Biochemist: What surface does this nanobody cover on dihydrofolate reductase from Aerococcaceae?

The target is: MIYFVYAQDLQGGIGFQGNLPWHLPNDLKFFKATTMGHTMLMGRKTFEAMDCRLLPGRKTIVMTQQANYGQDIAGLQVLHTVPEILALAESEDIYIIGGAQIFDLFWDQVDVIYRTVIEATFTCDTHVKNLDPKLWRLVKIEVYEKSPTNPYRHRIEVWVRLDKEERKGGLND

The starting nanobody is: QLQLVESGGGLVQAGGSMRLSCAASRNIADDDVGWHRQAPGKQRELVAKIVFDKTRYADSVKGRFTISRDNTKNTVYLQMNSLKVEDTAVYYCAASRYNDPKVYWGQGTQVTVSS

The predicted pose of the binder on its target:
């Protein structure tokens, strides 16, 4: 299956000048717990914003058009095309963690979205699309109040993509 | 802590049907639950997965196997139809949750398909 994992503000903002515009440790904890032991996919800019570090306990795939990118980084897998990723998704779960261009490439392929909605608005130059409730169903929501260490009220949401056959009451995918 | 117990395995003739059950020690409505199998001398492989109401199947079992969940009984089922000798394996139930890094496994149940 293909999953997205991201955090956004109230207006769908996910970044500003290559960085998160917020500090929210509970979102980082959720991200770690959700991706641990799984395959992560990210764009080159996202990987470079993480200082080109391979996060422990997770397989890392960078998607880029740059030939020979990261050849000297042991344990990094680099892929170049959407078909390569879709082929992997037939045999393993792929957790796409950004950025916006990679989310757009897989928007019609994603099965499940884990998103944090921060109940604030930030200056952002990068945004994610809205979830259409005709195509997506909210299956879980957890609300967290602000605290000294997590300075924003936020919610963690789980969304699943609706299939045509599910709307007809069928058991087949 | 989550315990998973598989049942329903046994001997079946090719072309026959069998249902496996995976009983969980707690509510698993929010868990990603999968059936895996391991044939002699082969690696363990995913057979079917259920995540909330979304399902995925290995190509080798599509149209023959159906995964389902009864959250009131904390149980996941694998209905196996049109069984082939190649389906002979130990079948394992596995569960994970989006907010828990640990994957939980059952002890397995043997399925043997005879010609």
């Amino acid at each position: 299956m293909i999953y997205f994992v991201y955090a956004q503000d109230l207006q769908g903002g996910i970044g500003f000048q290559g960085n998160l515009p917020w500090h929210l440790p509970n979102d980082l904890k959720f991200f770690k717990a959700t991706t641990m032991g799984h395959t992560m996919l990210m764009g080159r800019k996202t990987f470079e914003a993480m200082d080109c570090r391979l996060l422990p306990g997770r397989k890392t795939i960078v998607m880029t058009q740059q030939a020979n990118y990261g050849q000297d980084i042991a344990g990094l897998q680099v892929l170049h095309t959407v078909p390569e990723i879709l082929a992997l998704a037939e045999s393993e779960d792929i957790y796409i963690i950004g950025g916006a261009q990679i989310f757009d490439l897989f928007w019609d392929q994603v099965d499940v979205i884990y998103r944090t909605v921060i109940e604030a608005t930030f200056t952002c130059d990068t945004h994610v699309k809205n979830l259409d409730p005709k195509l997506w169903r909210l299956v879980k929501i957890e609300v967290y109040e602000k605290s000294p260490t997590n300075p924003y009220r936020h919610r963690i949401e789980v969304w699943v993509r609706l299939d045509k056959e599910e709307r007809k009451g069928g058991l087949n995918d | 802590q989550l315990q998973l117990v598989e049942s329903g395995g046994g001997l079946v003739q090719a072309g026959g049907s069998m249902r496996l059950s995976c009983a969980a020690s707690r509510n698993i409505a929010d868990d990603d639950v999968g059936w895996h199998r391991q044939a002699p001398g082969k690696q363990r492989e995913l057979v079917a997965k259920i995540v909330f109401d979304k399902t995925r199947y290995a190509d080798s079992v599509k149209g023959r196997f159906t995964i389902s969940r009864d959250n009131t009984k904390n149980t996941v089922y694998l209905q196996m139809n049109s069984l082939k000798v190649e389906d002979t394996a130990v079948y394992y139930c596995a569960a994970s949750r989006y907010n828990d890094p640990k994957v939980y496994w059952g002890q397995g149940t043997q399925v043997t398909v005879s010609s």

Structural biologist: It covers valines and aromatic residues on several strands and a neighboring helix, with charged residues nearby. All structures and outcomes here come from computation, not experiment. Numbering is sequential along each chain, rather than following an antibody scheme.

Biochemist: Binder Asp53, in CDR2, forms a salt bridge with target Arg137 but sits near Glu166. Would Asp53Gln be predicted to bind more strongly or more weakly?

Structural biologist: Neither; it is comparable, so the starting design remains the template, our best so far. Glutamine hydrogen-bonds to target Arg137. Losing an attraction and a repulsion may roughly cancel.

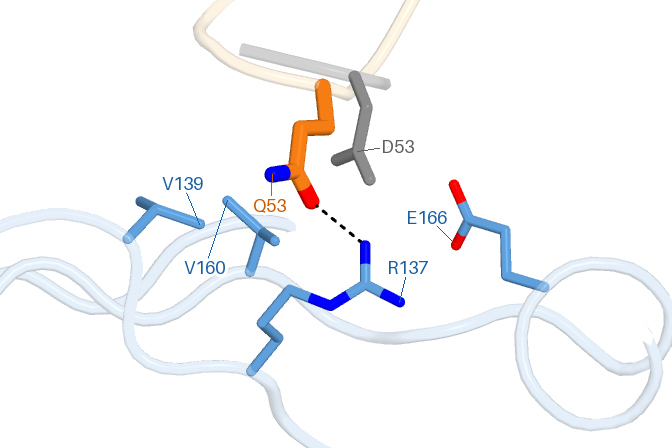
Asp53Gln near target Arg137 and Glu166, with the old side chain gray, the new orange and target residues blue. These views use one predicted model apiece and draw its polar contacts as dashes; the discussion ignores those that don't recur across predictions.

Biochemist: In CDR2, Phe52 rests on target Val139, Val158 and Val160, and Arg56 on target Met1. Does Phe52Tyr with Arg56Lys weaken or strengthen predicted binding?

Structural biologist: It most likely strengthens it, and both mutations enter the template. Tyr52 keeps the valines, Lys56 adds target Glu90, and binder Asp32 gains a hydrogen bond to target Tyr114. The fit may be closer, but neither mutation can take sole credit.

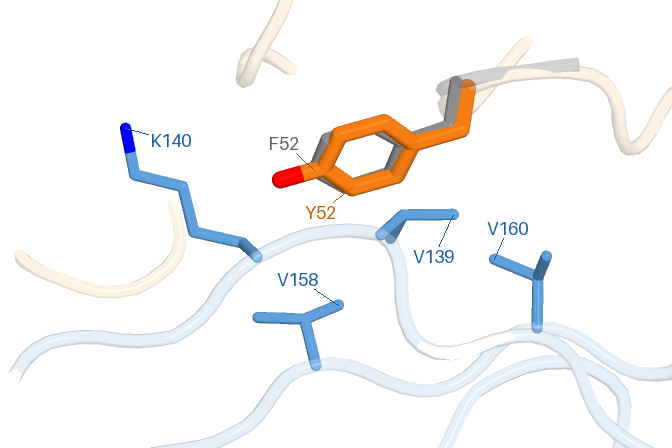
Phe52Tyr beside target Val139, Val158 and Val160.

Biochemist: CDR2's Lys54 touches target Met1 and Val160 and hydrogen-bonds to Arg161's backbone. Is Lys54Glu expected to bind more strongly?

Structural biologist: No, far more weakly, with no reliable placement on the target. The added negative charge may be repelled by target Asp111.

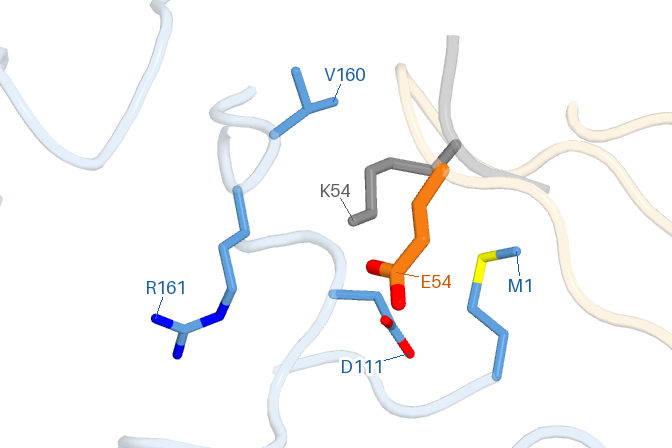
Lys54Glu overlaid on the template's pose, near target Asp111 and Arg161.

Biochemist: Lys102, in CDR3, has no consistent target contact. Would you call Lys102Arg a stronger or weaker binder in the model?

Structural biologist: Stronger, and it joins the template. Arginine makes no lasting contact either, so the cause is unclear. Elsewhere, binder Lys54 gains a salt bridge with target Asp111 and binder Tyr98 reaches target Ile156, while some valine packing is lost.

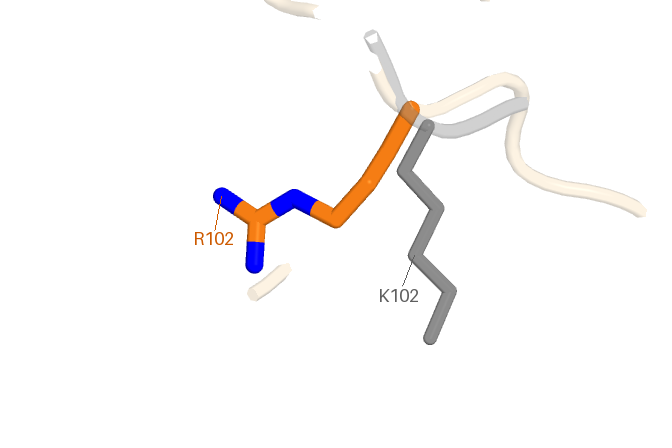
Lys102Arg, with no target residue close enough to draw.

Biochemist: In CDR3, Tyr98 lies against target Phe30, Tyr114, Ile156 and Val158 and hydrogen-bonds to Glu142. Its neighbor Asn99 contacts target Phe30 and Thr34. Which way does Tyr98Ile with Asn99Met move predicted affinity?

Structural biologist: Sharply down. Ile98 keeps only target Phe30 and Ile156, while Met99 touches target Lys29 and Phe30. Losing the broad ring and both positions' hydrogen bonds probably matters, though the effects cannot be separated.

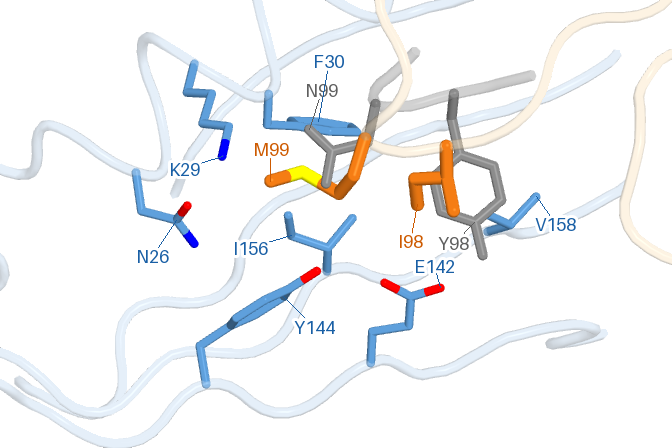
Tyr98Ile and Asn99Met among target Phe30, Glu142 and Ile156.

Biochemist: Binder Tyr52 now touches only target Val139, and binder Asn99 has a backbone hydrogen bond with target Thr34. Does Tyr52Phe with Asn99Asp improve predicted binding?

Structural biologist: No, it weakens it. Phe52 adds target Val158, but Asp99 loses that hydrogen bond and lies near target Glu142. Repulsion is plausible, although removing the tyrosine hydroxyl may contribute.

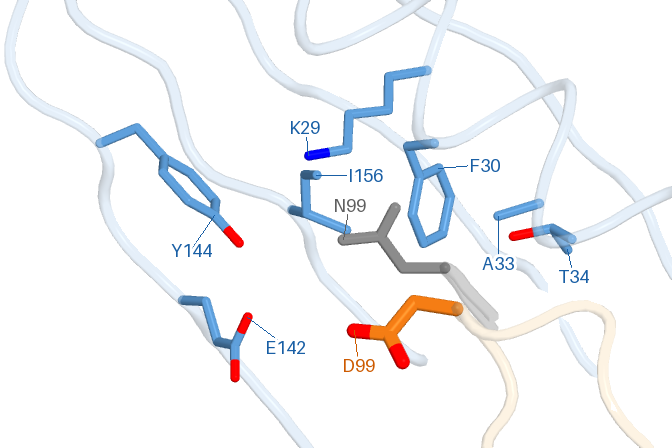
Asn99Asp near target Phe30, Thr34 and Glu142.

Biochemist: Asp30, in CDR1, forms a salt bridge with target Lys140. With Asp30Ile, would you expect stronger or weaker binding?

Structural biologist: Much weaker, and no dependable pose emerges. Isoleucine cannot pair with lysine's charge, which probably removes an anchor.

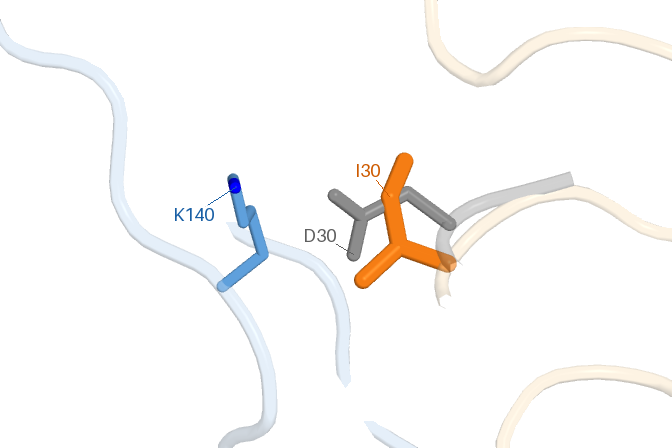
Asp30Ile overlaid on the template's pose, beside target Lys140.

Biochemist: Binder Lys56 rests on target Met1, and CDR3's Pro101 on target Ala33 and Met36. Is Lys56Tyr with Pro101Ala modelled as weaker or stronger?

Structural biologist: Far weaker, most likely, with its position unresolved. A bulky ring may fit poorly where flexible lysine sits, or alanine may loosen the loop.

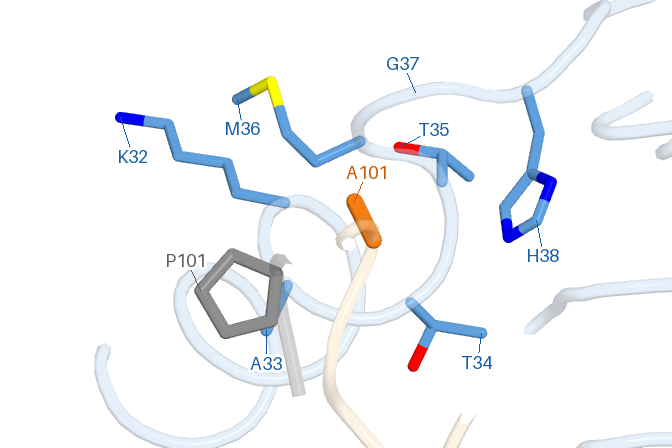
Pro101Ala overlaid on the template's pose, near target Ala33 and Met36.

Biochemist: Does Pro101Trp alone, at that same contact with target Ala33 and Met36, raise predicted affinity?

Structural biologist: No, it lowers it greatly. Tryptophan keeps only Met36, and hydrogen bonds to target Tyr114 and Ser91 disappear elsewhere. This spot seems to suit a compact residue.

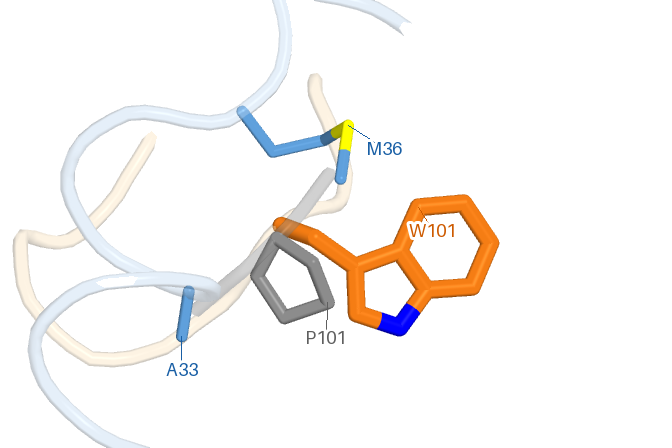
Pro101Trp beside target Ala33 and Met36.

Biochemist: CDR3's Ser96 grazes target His38, while Tyr98 spans the patch around target Phe30. Would Ser96Thr with Tyr98Ala make a stronger or weaker predicted binder?

Structural biologist: Much weaker. Neither new residue holds a contact, and the nanobody shifts. Removing the ring is the likelier cause, though this variant does not isolate it.

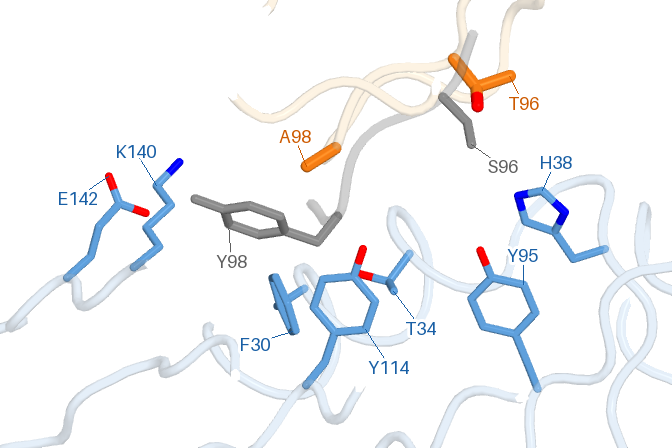
Ser96Thr and Tyr98Ala with target Phe30, His38 and Tyr114.

Biochemist: Binder Lys54 now forms salt bridges with target Asp111 and Asp163. Is Lys54Asn expected to bind less tightly or more?

Structural biologist: Less, most likely. Asparagine touches target Val160 and hydrogen-bonds to Arg161's backbone, but loses both bridges. Together with the glutamate variant, this suggests a preference for positive charge.

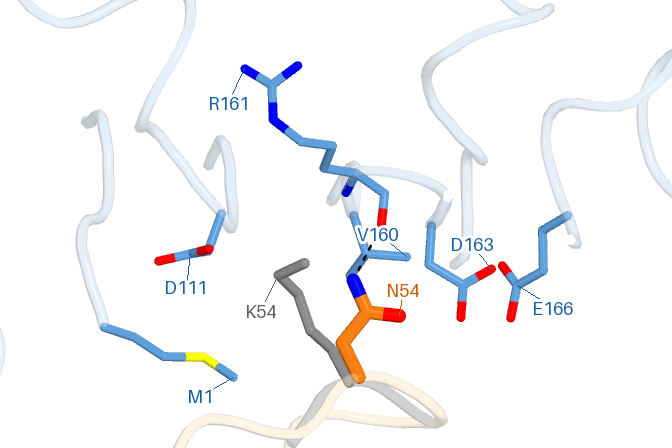
Lys54Asn near target Asp111, Arg161 and Asp163.

Biochemist: Binder Asp53 pairs with target Arg137, and CDR3's Asp100 brushes target Ala33. Is Asp53Asn with Asp100Met predicted to be stronger than the template?

Structural biologist: No, weaker. Asn53 loses its hold, Met100 only skims target Ala33 and Thr34, and binder Lys54 loses its bridge to target Asp163. Letting go of Arg137, which glutamine retains, may matter, but either mutation could be responsible.

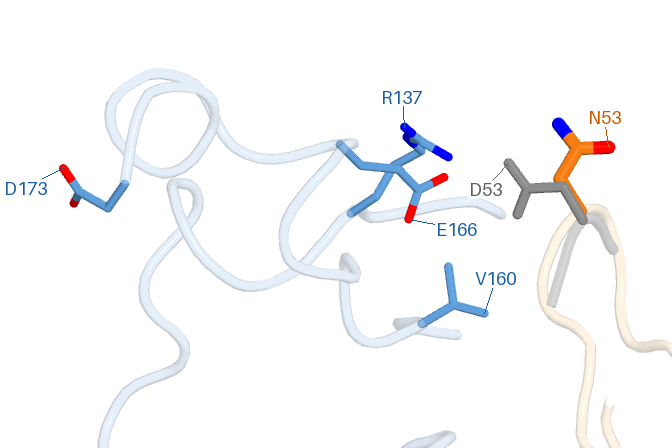
Asp53Asn near target Arg137 and Glu166.

Biochemist: CDR1's Asp32 hydrogen-bonds to target Tyr3 and Tyr114. With Asp32Trp, would modelled binding be stronger or weaker?

Structural biologist: Far weaker. Tryptophan makes only glancing contact with target Tyr3 and Asp93, and binder Leu46 loses target Ser91. A small hydrogen-bond acceptor probably suits those tyrosine hydroxyls better than a large ring.

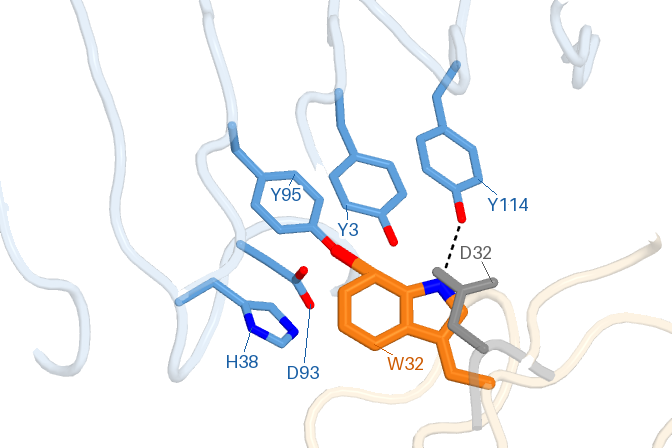
Asp32Trp among target Tyr3, Asp93 and Tyr114.

Biochemist: Lys56Val alone changes the binder's lysine against target Met1. Does predicted affinity fall or rise?

Structural biologist: It falls steeply, leaving no trustworthy pose. Short, branched valine may lack the reach or charge that lysine and arginine share, though one contact hardly explains so large a loss.

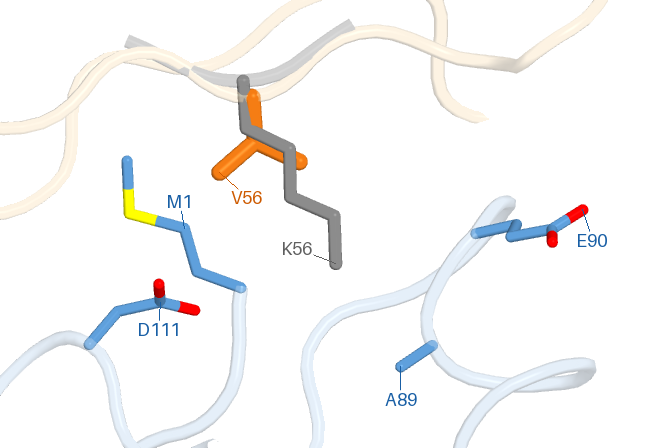
Lys56Val overlaid on the template's pose, near target Met1 and Glu90.

Biochemist: Asp30Thr puts a small polar residue in place of target Lys140's salt-bridge partner. Is that a stronger predicted binder?

Structural biologist: No, much weaker, and its placement is uncertain. With isoleucine faring similarly, the negative charge appears to be what counts.

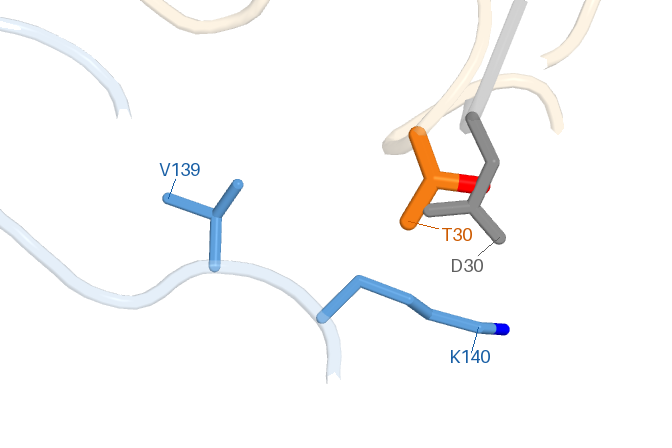
Asp30Thr near target Val139 and Lys140.

Biochemist: Which design comes out best overall?

Structural biologist: The one carrying Phe52Tyr, Arg56Lys and Lys102Arg. It is predicted to bind far better than the starting design, with moderate confidence in its interface.

Its sequence is: QLQLVESGGGLVQAGGSMRLSCAASRNIADDDVGWHRQAPGKQRELVAKIVYDKTKYADSVKGRFTISRDNTKNTVYLQMNSLKVEDTAVYYCAASRYNDPRVYWGQGTQVTVSS

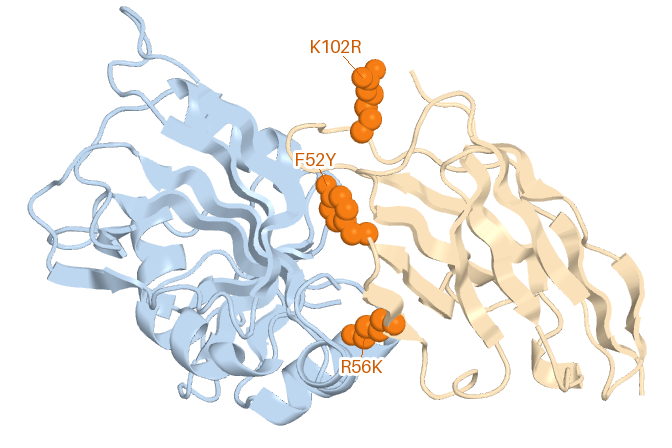
The final complex, with the target pale blue, the binder pale orange and the mutated side chains as orange spheres.

Biochemist: So what does this target want from a binder?

Structural biologist: The predictions favor matched charges around aromatic packing. Binder position 30 needs an acid for target Lys140, position 54 a positive charge for target Asp111 and Asp163, and position 32 a small acceptor for target Tyr3 and Tyr114. Binder Tyr98 covers the patch around target Phe30, though it is only ever changed alongside another residue, and compact Pro101 suits target Ala33 and Met36.

They also favor a long, basic side chain at binder position 56, together with tyrosine at 52, and arginine at 102 for unclear reasons. Position 53 tolerates glutamine. They disfavor removing the charge at 30 or 54, shrinking 56 or 98, putting tryptophan at 32 or 101, and adding acids beside the target's own.